Antibody Fv substitutions at the interface with a bacterial monooxygenase

An arginine on one helix of the target, a bacterial monooxygenase, was the most distinctive residue of the site: both chains of the starting antibody Fv surrounded it with aromatic and acidic side chains. All structures and binding outcomes here were computed, not measured.

Target sequence: MTEGPTLLIFDFPARPPGGPEQVAALRALAKDIAAEPGLLWKIWTESAEEKRAGGVYLFRSRAAAEAYHARHAARLAKAGITEIEATYRDVNETLSRVTRAPLG

Starting design: VH: QVQLVQSGAEVKKPGASVKVSCKAFGYTFTDYFIHWVRQAPGQGLEWVGWIKPYDGLTRYAQKFQGRVTMTRDTSISTAYMELSRLRSDDTAVYYCARGPLYIELFALDYWGQGTMVTVSS VL: DIQMTQSPSSVSASVGDRVTIACQASQSIENYLNWYQQRPGKAPQLLIYKASNLQSGVPSRFSGSGSGTDFTLTINSLQPEDFATYYCQQDYDLPFTFGGGTKLEIK

Structure prediction before any mutation:
Amino acid sequence: MTEGPTLLIFDFPARPPGGPEQVAALRALAKDIAAEPGLLWKIWTESAEEKRAGGVYLFRSRAAAEAYHARHAARLAKAGITEIEATYRDVNETLSRVTRAPLG
Amino acid sequence: QVQLVQSGAEVKKPGASVKVSCKAFGYTFTDYFIHWVRQAPGQGLEWVGWIKPYDGLTRYAQKFQGRVTMTRDTSISTAYMELSRLRSDDTAVYYCARGPLYIELFALDYWGQGTMVTVSS
Amino acid sequence: DIQMTQSPSSVSASVGDRVTIACQASQSIENYLNWYQQRPGKAPQLLIYKASNLQSGVPSRFSGSGSGTDFTLTINSLQPEDFATYYCQQDYDLPFTFGGGTKLEIK
């Protein structure tokens, strides 16, 4: 079905972490995300000015990205965050490798 | 040093209301949830709900919906829990505790000392 | 609501012993499980989050394991300060719920 690497761009209203204690608490979360089925990598994104947080994720497949998206959105809703922007993109692998993208 | 300091013990009659305060020290109050958890004498722990001090959003356990109100005053880094129409089985120690705002972690890393609320006729 | 069942309800052990405490969820909670220690007359303190991650400042003799429905807290080489009641708590779904507790008594 969805066979190639899929980029998920995830963005939602949040305050990014403020200090070393919060960053340290996020290390365990980051280890859990690193173990996410089908995830190749995540770039953590934030904007204090716009009060937004999120990430750019590369998944091995669309199905893996969709499973993560559904679970992550459910967790955000439990924290009261329901305005989530999610964008899916196929990867142009040939051109991306020329610019040294870490596709696996 | 992170610390949550709660208001003192309360004795109430059935039908009354109680309002417990929780003042935060040593961290940015608006960066964390404040949760309320209660413990009846000799019993386990029961989650009451949370407030997000940043914007005041709340979520309550269903059994408390309609009787509990959680508020905060960010200017003095203080959260409040008010429980109305008290019954004898509301007798418990009420704790505030903070939890991170990040969605994969609702663990409660710092707790207040607890506020004993006794409801007796 | 997700029910959390702890066993045993109490245990006696000697300083230096290895103790395990079990926690079972009524449905899968993946790894969204936290452990707390409550010493007599004190507020609970976080020990373990996300099933296996040690909270800062908690001695390495504590460890957590499990996923899905079955979870274990292990204390290696018990110390006198470890007598307390231990609670598991799921943060998978609202309302967040706690186990009934396990009282650890040091002989």

Residues are numbered sequentially along each chain, and heavy-chain and light-chain residues belong to the binder. The arginine, target Arg75, formed a salt bridge with light-chain Asp91 and lay against light-chain Tyr32 and heavy-chain Glu104 and Phe106. Nearby, the heavy chain covered the helix end at target Ala79 and Gly80 and the loop bearing target Arg15. Each trial made one substitution in the parent, the best design up to that point.

Trial 1. Carrying heavy-chain Glu104 to Gln, the binder formed a predicted interaction with the target that was far weaker than the parent's. This CDR-H3 glutamate had rested against target Leu29 and Arg75, and the variant could not be placed reliably. Glutamine is similar in size but neutral, which suggested that the negative charge near Arg75 mattered. Glu104 was kept.

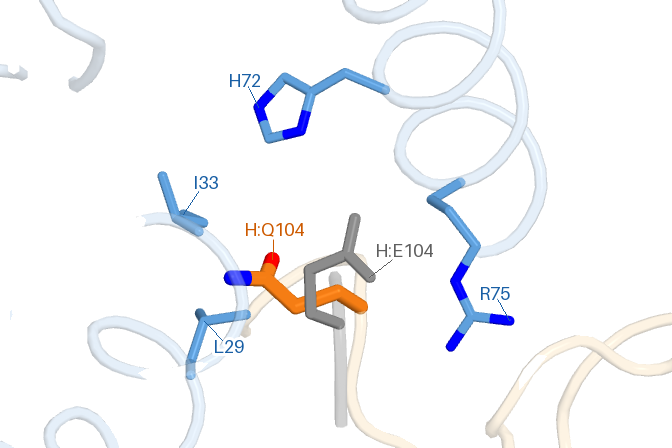
Heavy-chain Glu104 to Gln, overlaid on the parent's pose, with the old side chain gray, the new one orange and target Leu29, Ile33, His72 and Arg75 blue. Only one of the repeated predictions is pictured each time, with dashes for its possible hydrogen bonds; a bond that most other predictions lack is treated as absent in the text.

Trial 2. What light-chain Leu94 to Trp did was reduce predicted binding. The leucine, in CDR-L3, had only grazed target Lys78. A bulky indole may have been hard to accommodate there, but the modelled complex was too uncertain to show this. The parent was retained.

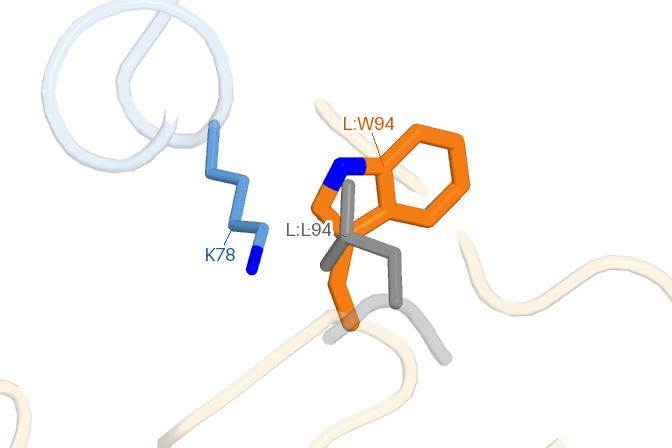
Light-chain Leu94 to Trp, beside target Lys78.

Trial 3. Light-chain Asp93 to Trp, when placed in the parent, shifted computed binding unfavorably. The CDR-L3 aspartate had lain against target Lys78 and formed a salt bridge with it. No dependable arrangement emerged for the variant, but tryptophan cannot supply that charge pair, a plausible reason for the decline. Asp93 stayed.

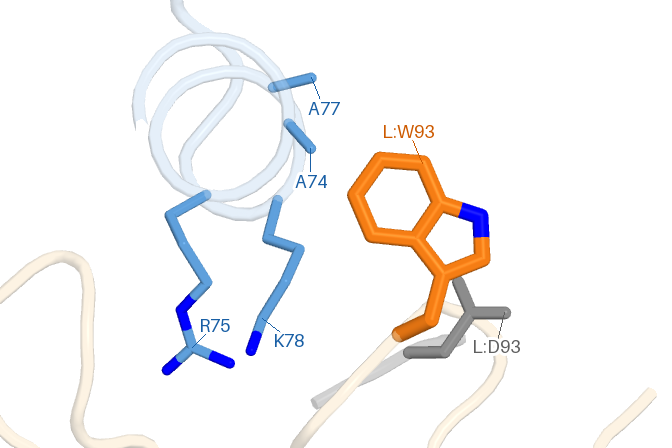
Light-chain Asp93 to Trp, with target Ala74, Arg75, Ala77 and Lys78.

Trial 4. In the predictions, heavy-chain Thr30 to Gln appeared to be neutral. The CDR-H1 threonine had hydrogen-bonded to target Arg15, which glutamine only brushed. Meanwhile, heavy-chain Asp31 settled against target Gln22, and heavy-chain Trp50 gained a hydrogen bond to the backbone of target Lys78, possibly offsetting the loss. The substitution was not carried forward.

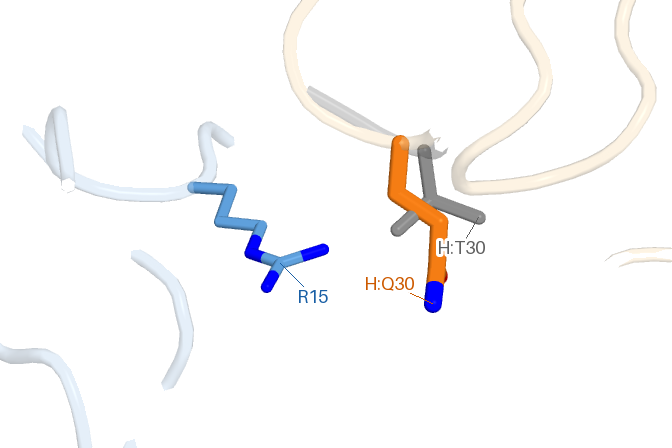
Heavy-chain Thr30 to Gln, near target Arg15.

Trial 5. The heavy-chain Lys52 to Arg variant was compared with the parent, and its predicted binding was judged better. The CDR-H2 lysine had hydrogen-bonded to the backbone of target Ala79, whereas arginine bonded to the backbone of both Ala79 and Gly80. Its broad guanidinium group probably suited the carbonyls exposed where the helix ended. The bond from heavy-chain Trp50 to the target Lys78 backbone also appeared, although it had brought no net gain in trial 4. This variant became the parent.

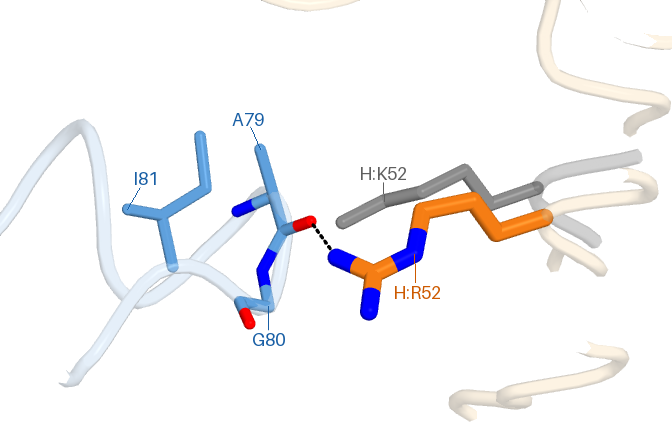
Heavy-chain Lys52 to Arg, with target Ala79, Gly80 and Ile81.

Trial 6. With light-chain Glu30 to Ile, the binder matched the parent in modelled binding. A salt bridge from CDR-L1 to target Arg71 gave way to a marginal contact. That pair seemed to contribute little, as is common when water competes for the charges. Glu30 remained.

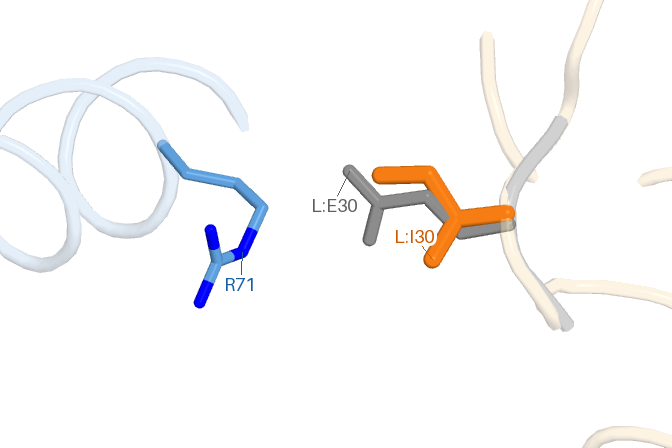
Light-chain Glu30 to Ile, beside target Arg71.

Trial 7. Heavy-chain Asp109 to His essentially left predicted binding as it was. The CDR-H3 aspartate had made no consistent target contact. Histidine leaned on target Glu21, as did heavy-chain Tyr110, and heavy-chain Tyr32 hydrogen-bonded to the backbone of target Gly18. However, heavy-chain Trp50 lost its bond to target Lys78, and heavy-chain Leu57 left target Gly80. Gains and losses may have cancelled, and the parent was unchanged.

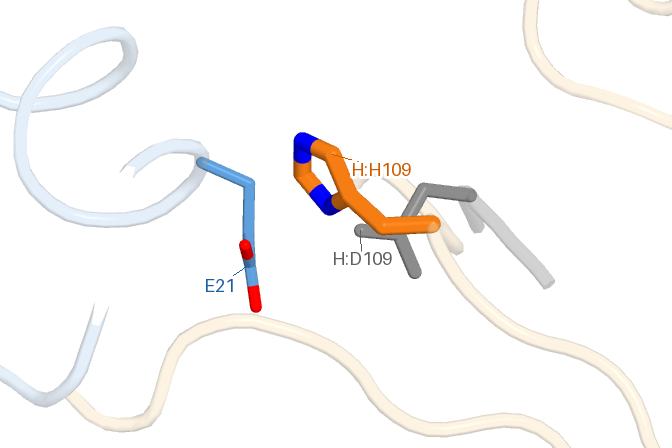
Heavy-chain Asp109 to His, near target Glu21.

Trial 8. By computation, heavy-chain Tyr54 to Asp appeared neutral for binding. The CDR-H2 tyrosine had lain against target Arg15, and aspartate formed a salt bridge with that residue instead. The short acid was apparently worth about as much as the ring it replaced, and it was not adopted.

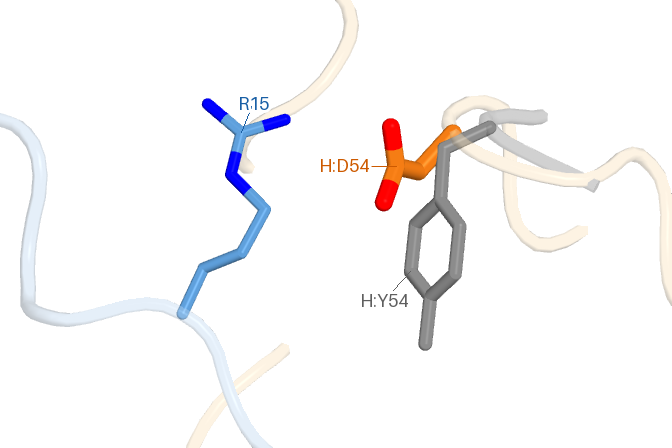
Heavy-chain Tyr54 to Asp, with target Arg15.

Trial 9. The heavy-chain Arg52 to Thr variant was assessed against the parent, and its predicted binding was far worse. Arginine had hydrogen-bonded to the backbone of target Ala79 and Gly80, while the variant's position on the target was uncertain. The short, branched threonine was presumably unable to span the gap to that backbone. Arg52 was retained.

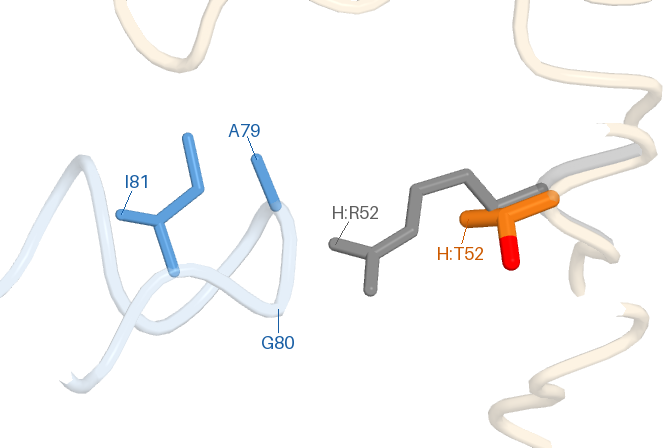
Heavy-chain Arg52 to Thr, overlaid on the parent's pose, with target Ala79, Gly80 and Ile81.

Trial 10. Carrying heavy-chain Arg98 to Lys, the binder was predicted to hold the target about as well as the parent did. This arginine at the base of CDR-H3 had paired with target Glu21 in the starting design but scarcely reached it in the current parent. Lysine restored the salt bridge, and heavy-chain Tyr102 gained contact with target Gln22. The contacts did not explain why no benefit followed, and Arg98 stayed.

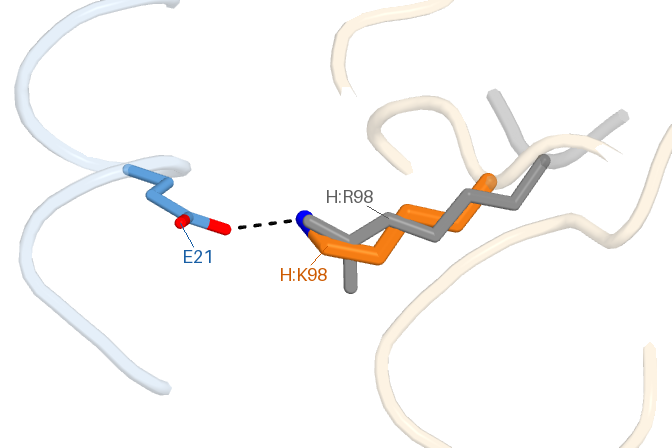
Heavy-chain Arg98 to Lys, beside target Glu21.

Trial 11. The effect of heavy-chain Tyr110 to Val was to leave computed binding much as before. Neither side chain, at the end of CDR-H3, touched the target consistently, so the aromatic ring appeared dispensable in this parent. Valine was not taken forward.

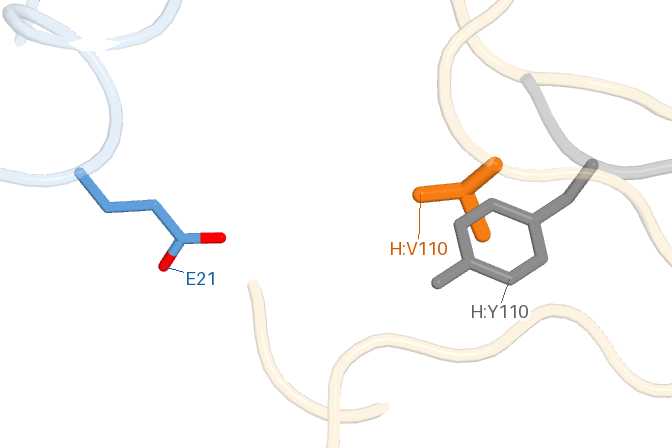
Heavy-chain Tyr110 to Val, shown with target Glu21.

Trial 12. Heavy-chain Tyr110 to Arg, when placed in the parent, left predicted binding about where it was. Like tyrosine, arginine found no lasting partner, even though its charge complemented target Glu21. Elsewhere, heavy-chain Ile103 gained contact with target Leu76. Position 110 thus tolerated aromatic, aliphatic and basic side chains, and tyrosine was kept.

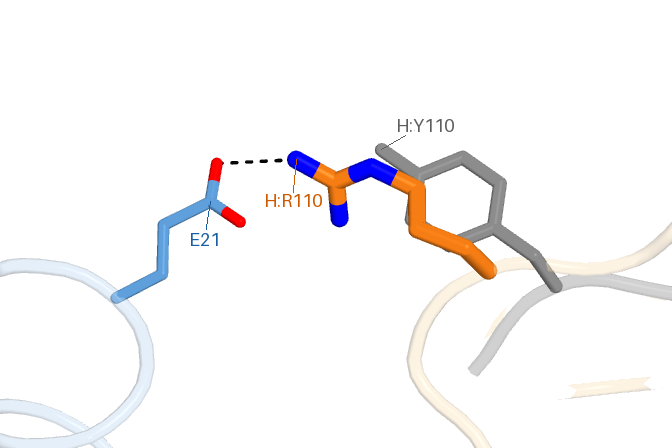
Heavy-chain Tyr110 to Arg, shown with target Glu21.

Trial 13. In the predictions, heavy-chain Tyr54 to Glu appeared to boost binding. Where tyrosine had rested on target Arg15, glutamate formed salt bridges with both Arg15 and target Lys51. Aspartate had carried the same charge without benefit, so the longer side chain probably offered better reach or geometry. The gain came although heavy-chain Trp50 lost its bond to target Lys78 and heavy-chain Asp109 approached the like charge of target Glu21. This variant became the parent.

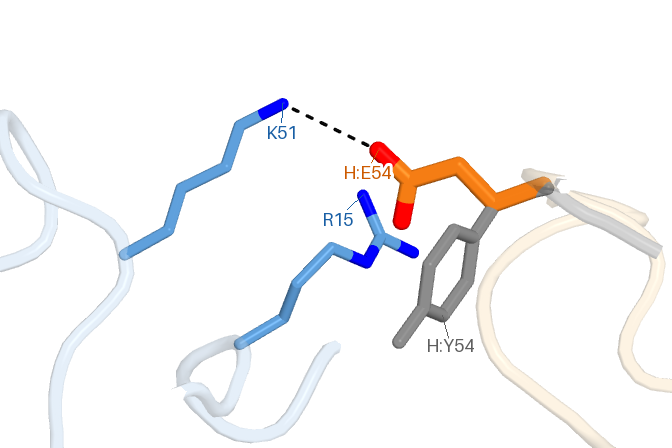
Heavy-chain Tyr54 to Glu, with target Arg15 and Lys51.

Trial 14. The heavy-chain Pro100 to Ile variant was compared with the parent, and its predicted binding was judged far better. The CDR-H3 proline had only skimmed target Gln22. Isoleucine hydrogen-bonded to Gln22 through its own backbone and set its side chain against target Ala25. Proline lacks an amide hydrogen and constrains a loop, so the benefit may have come from the backbone as well as the added hydrophobic contact. Heavy-chain Asp31, Tyr32 and Leu101 gained contacts with target Arg15, Gly18 and Gln22, respectively, while heavy-chain Glu104 and Leu105 lost their packing against target Arg75 and Ala25. Heavy-chain Glu54 also gave up its bridge to target Lys51, which therefore seemed inessential here. The substitution was carried forward.

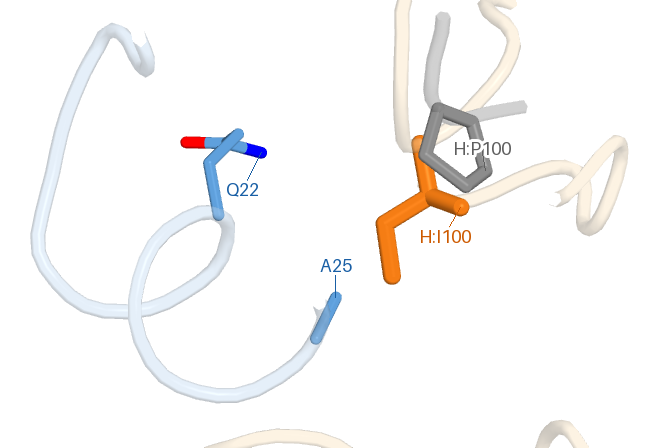
Heavy-chain Pro100 to Ile, with target Gln22 and Ala25.

Trial 15. Carrying heavy-chain Arg52 to Gln, the binder formed a weaker predicted interaction than the parent. Glutamine lost the hydrogen bonds to target Ala79 and Gly80 and only grazed target Arg15. Heavy-chain Phe33 and Trp50 also parted from Ala79, and heavy-chain Leu57 from Gly80. New contacts from heavy-chain Phe33, Glu54 and Arg59 to target Ile81, Lys51 and Gly80, respectively, did not compensate. As with threonine, a shorter, neutral side chain seemed unable to hold the helix end, and Arg52 was kept.

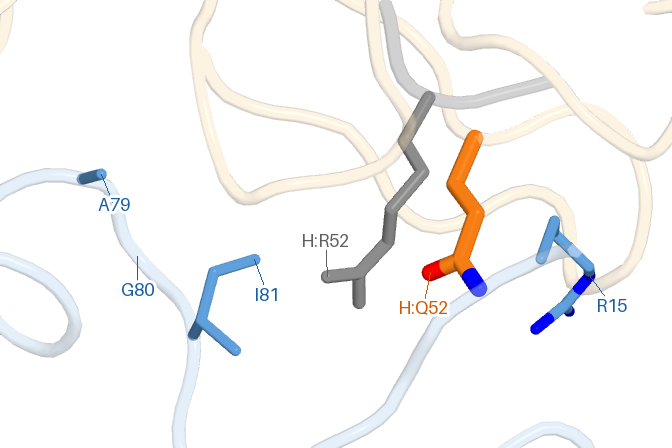
Heavy-chain Arg52 to Gln, with target Arg15, Ala79, Gly80 and Ile81.

The best design overall was that of trial 14, which combined heavy-chain Lys52 to Arg, Tyr54 to Glu and Pro100 to Ile. Its predicted binding was far better than that of the starting design, and its interface was modelled with confidence.

Final design: VH: QVQLVQSGAEVKKPGASVKVSCKAFGYTFTDYFIHWVRQAPGQGLEWVGWIRPEDGLTRYAQKFQGRVTMTRDTSISTAYMELSRLRSDDTAVYYCARGILYIELFALDYWGQGTMVTVSS VL: DIQMTQSPSSVSASVGDRVTIACQASQSIENYLNWYQQRPGKAPQLLIYKASNLQSGVPSRFSGSGSGTDFTLTINSLQPEDFATYYCQQDYDLPFTFGGGTKLEIK

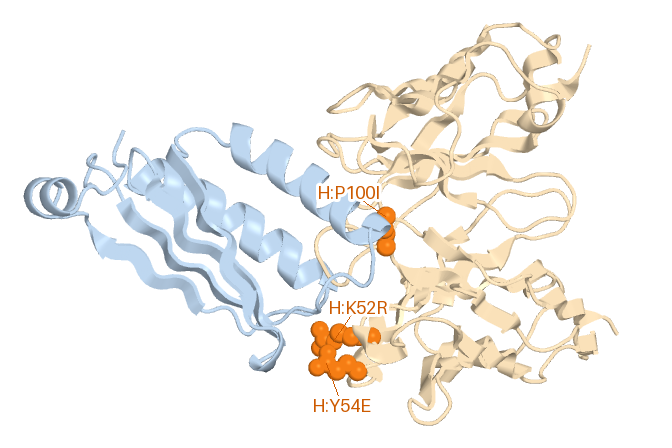
The final complex, with the target pale blue, the binder pale orange and the side chains that differ from the start as orange spheres.

Against this target, the predictions favored three heavy-chain features: arginine at position 52 to bond with the backbone of target Ala79 and Gly80, glutamate at 54 to pair with target Arg15, and isoleucine at 100, offering a hydrophobic side chain to target Ala25 and a backbone bond to target Gln22. They also favored keeping the acids at heavy-chain 104, which in the final design contacted target Leu29, His72 and Arg75, and at light-chain 93, opposite target Lys78. Heavy-chain Leu101, Tyr102, Ile103 and Phe106 supplied hydrophobic contact, and light-chain Asp91 paired with target Arg75, although none of these was varied.

The predictions disfavored shorter, neutral residues at heavy-chain 52, proline at heavy-chain 100, a neutral amide at heavy-chain 104, and tryptophan at light-chain 93 or 94. The substitutions tried at light-chain 30 and heavy-chain 30, 98, 109 and 110 made little difference, so an added contact or salt bridge did not by itself imply stronger predicted binding.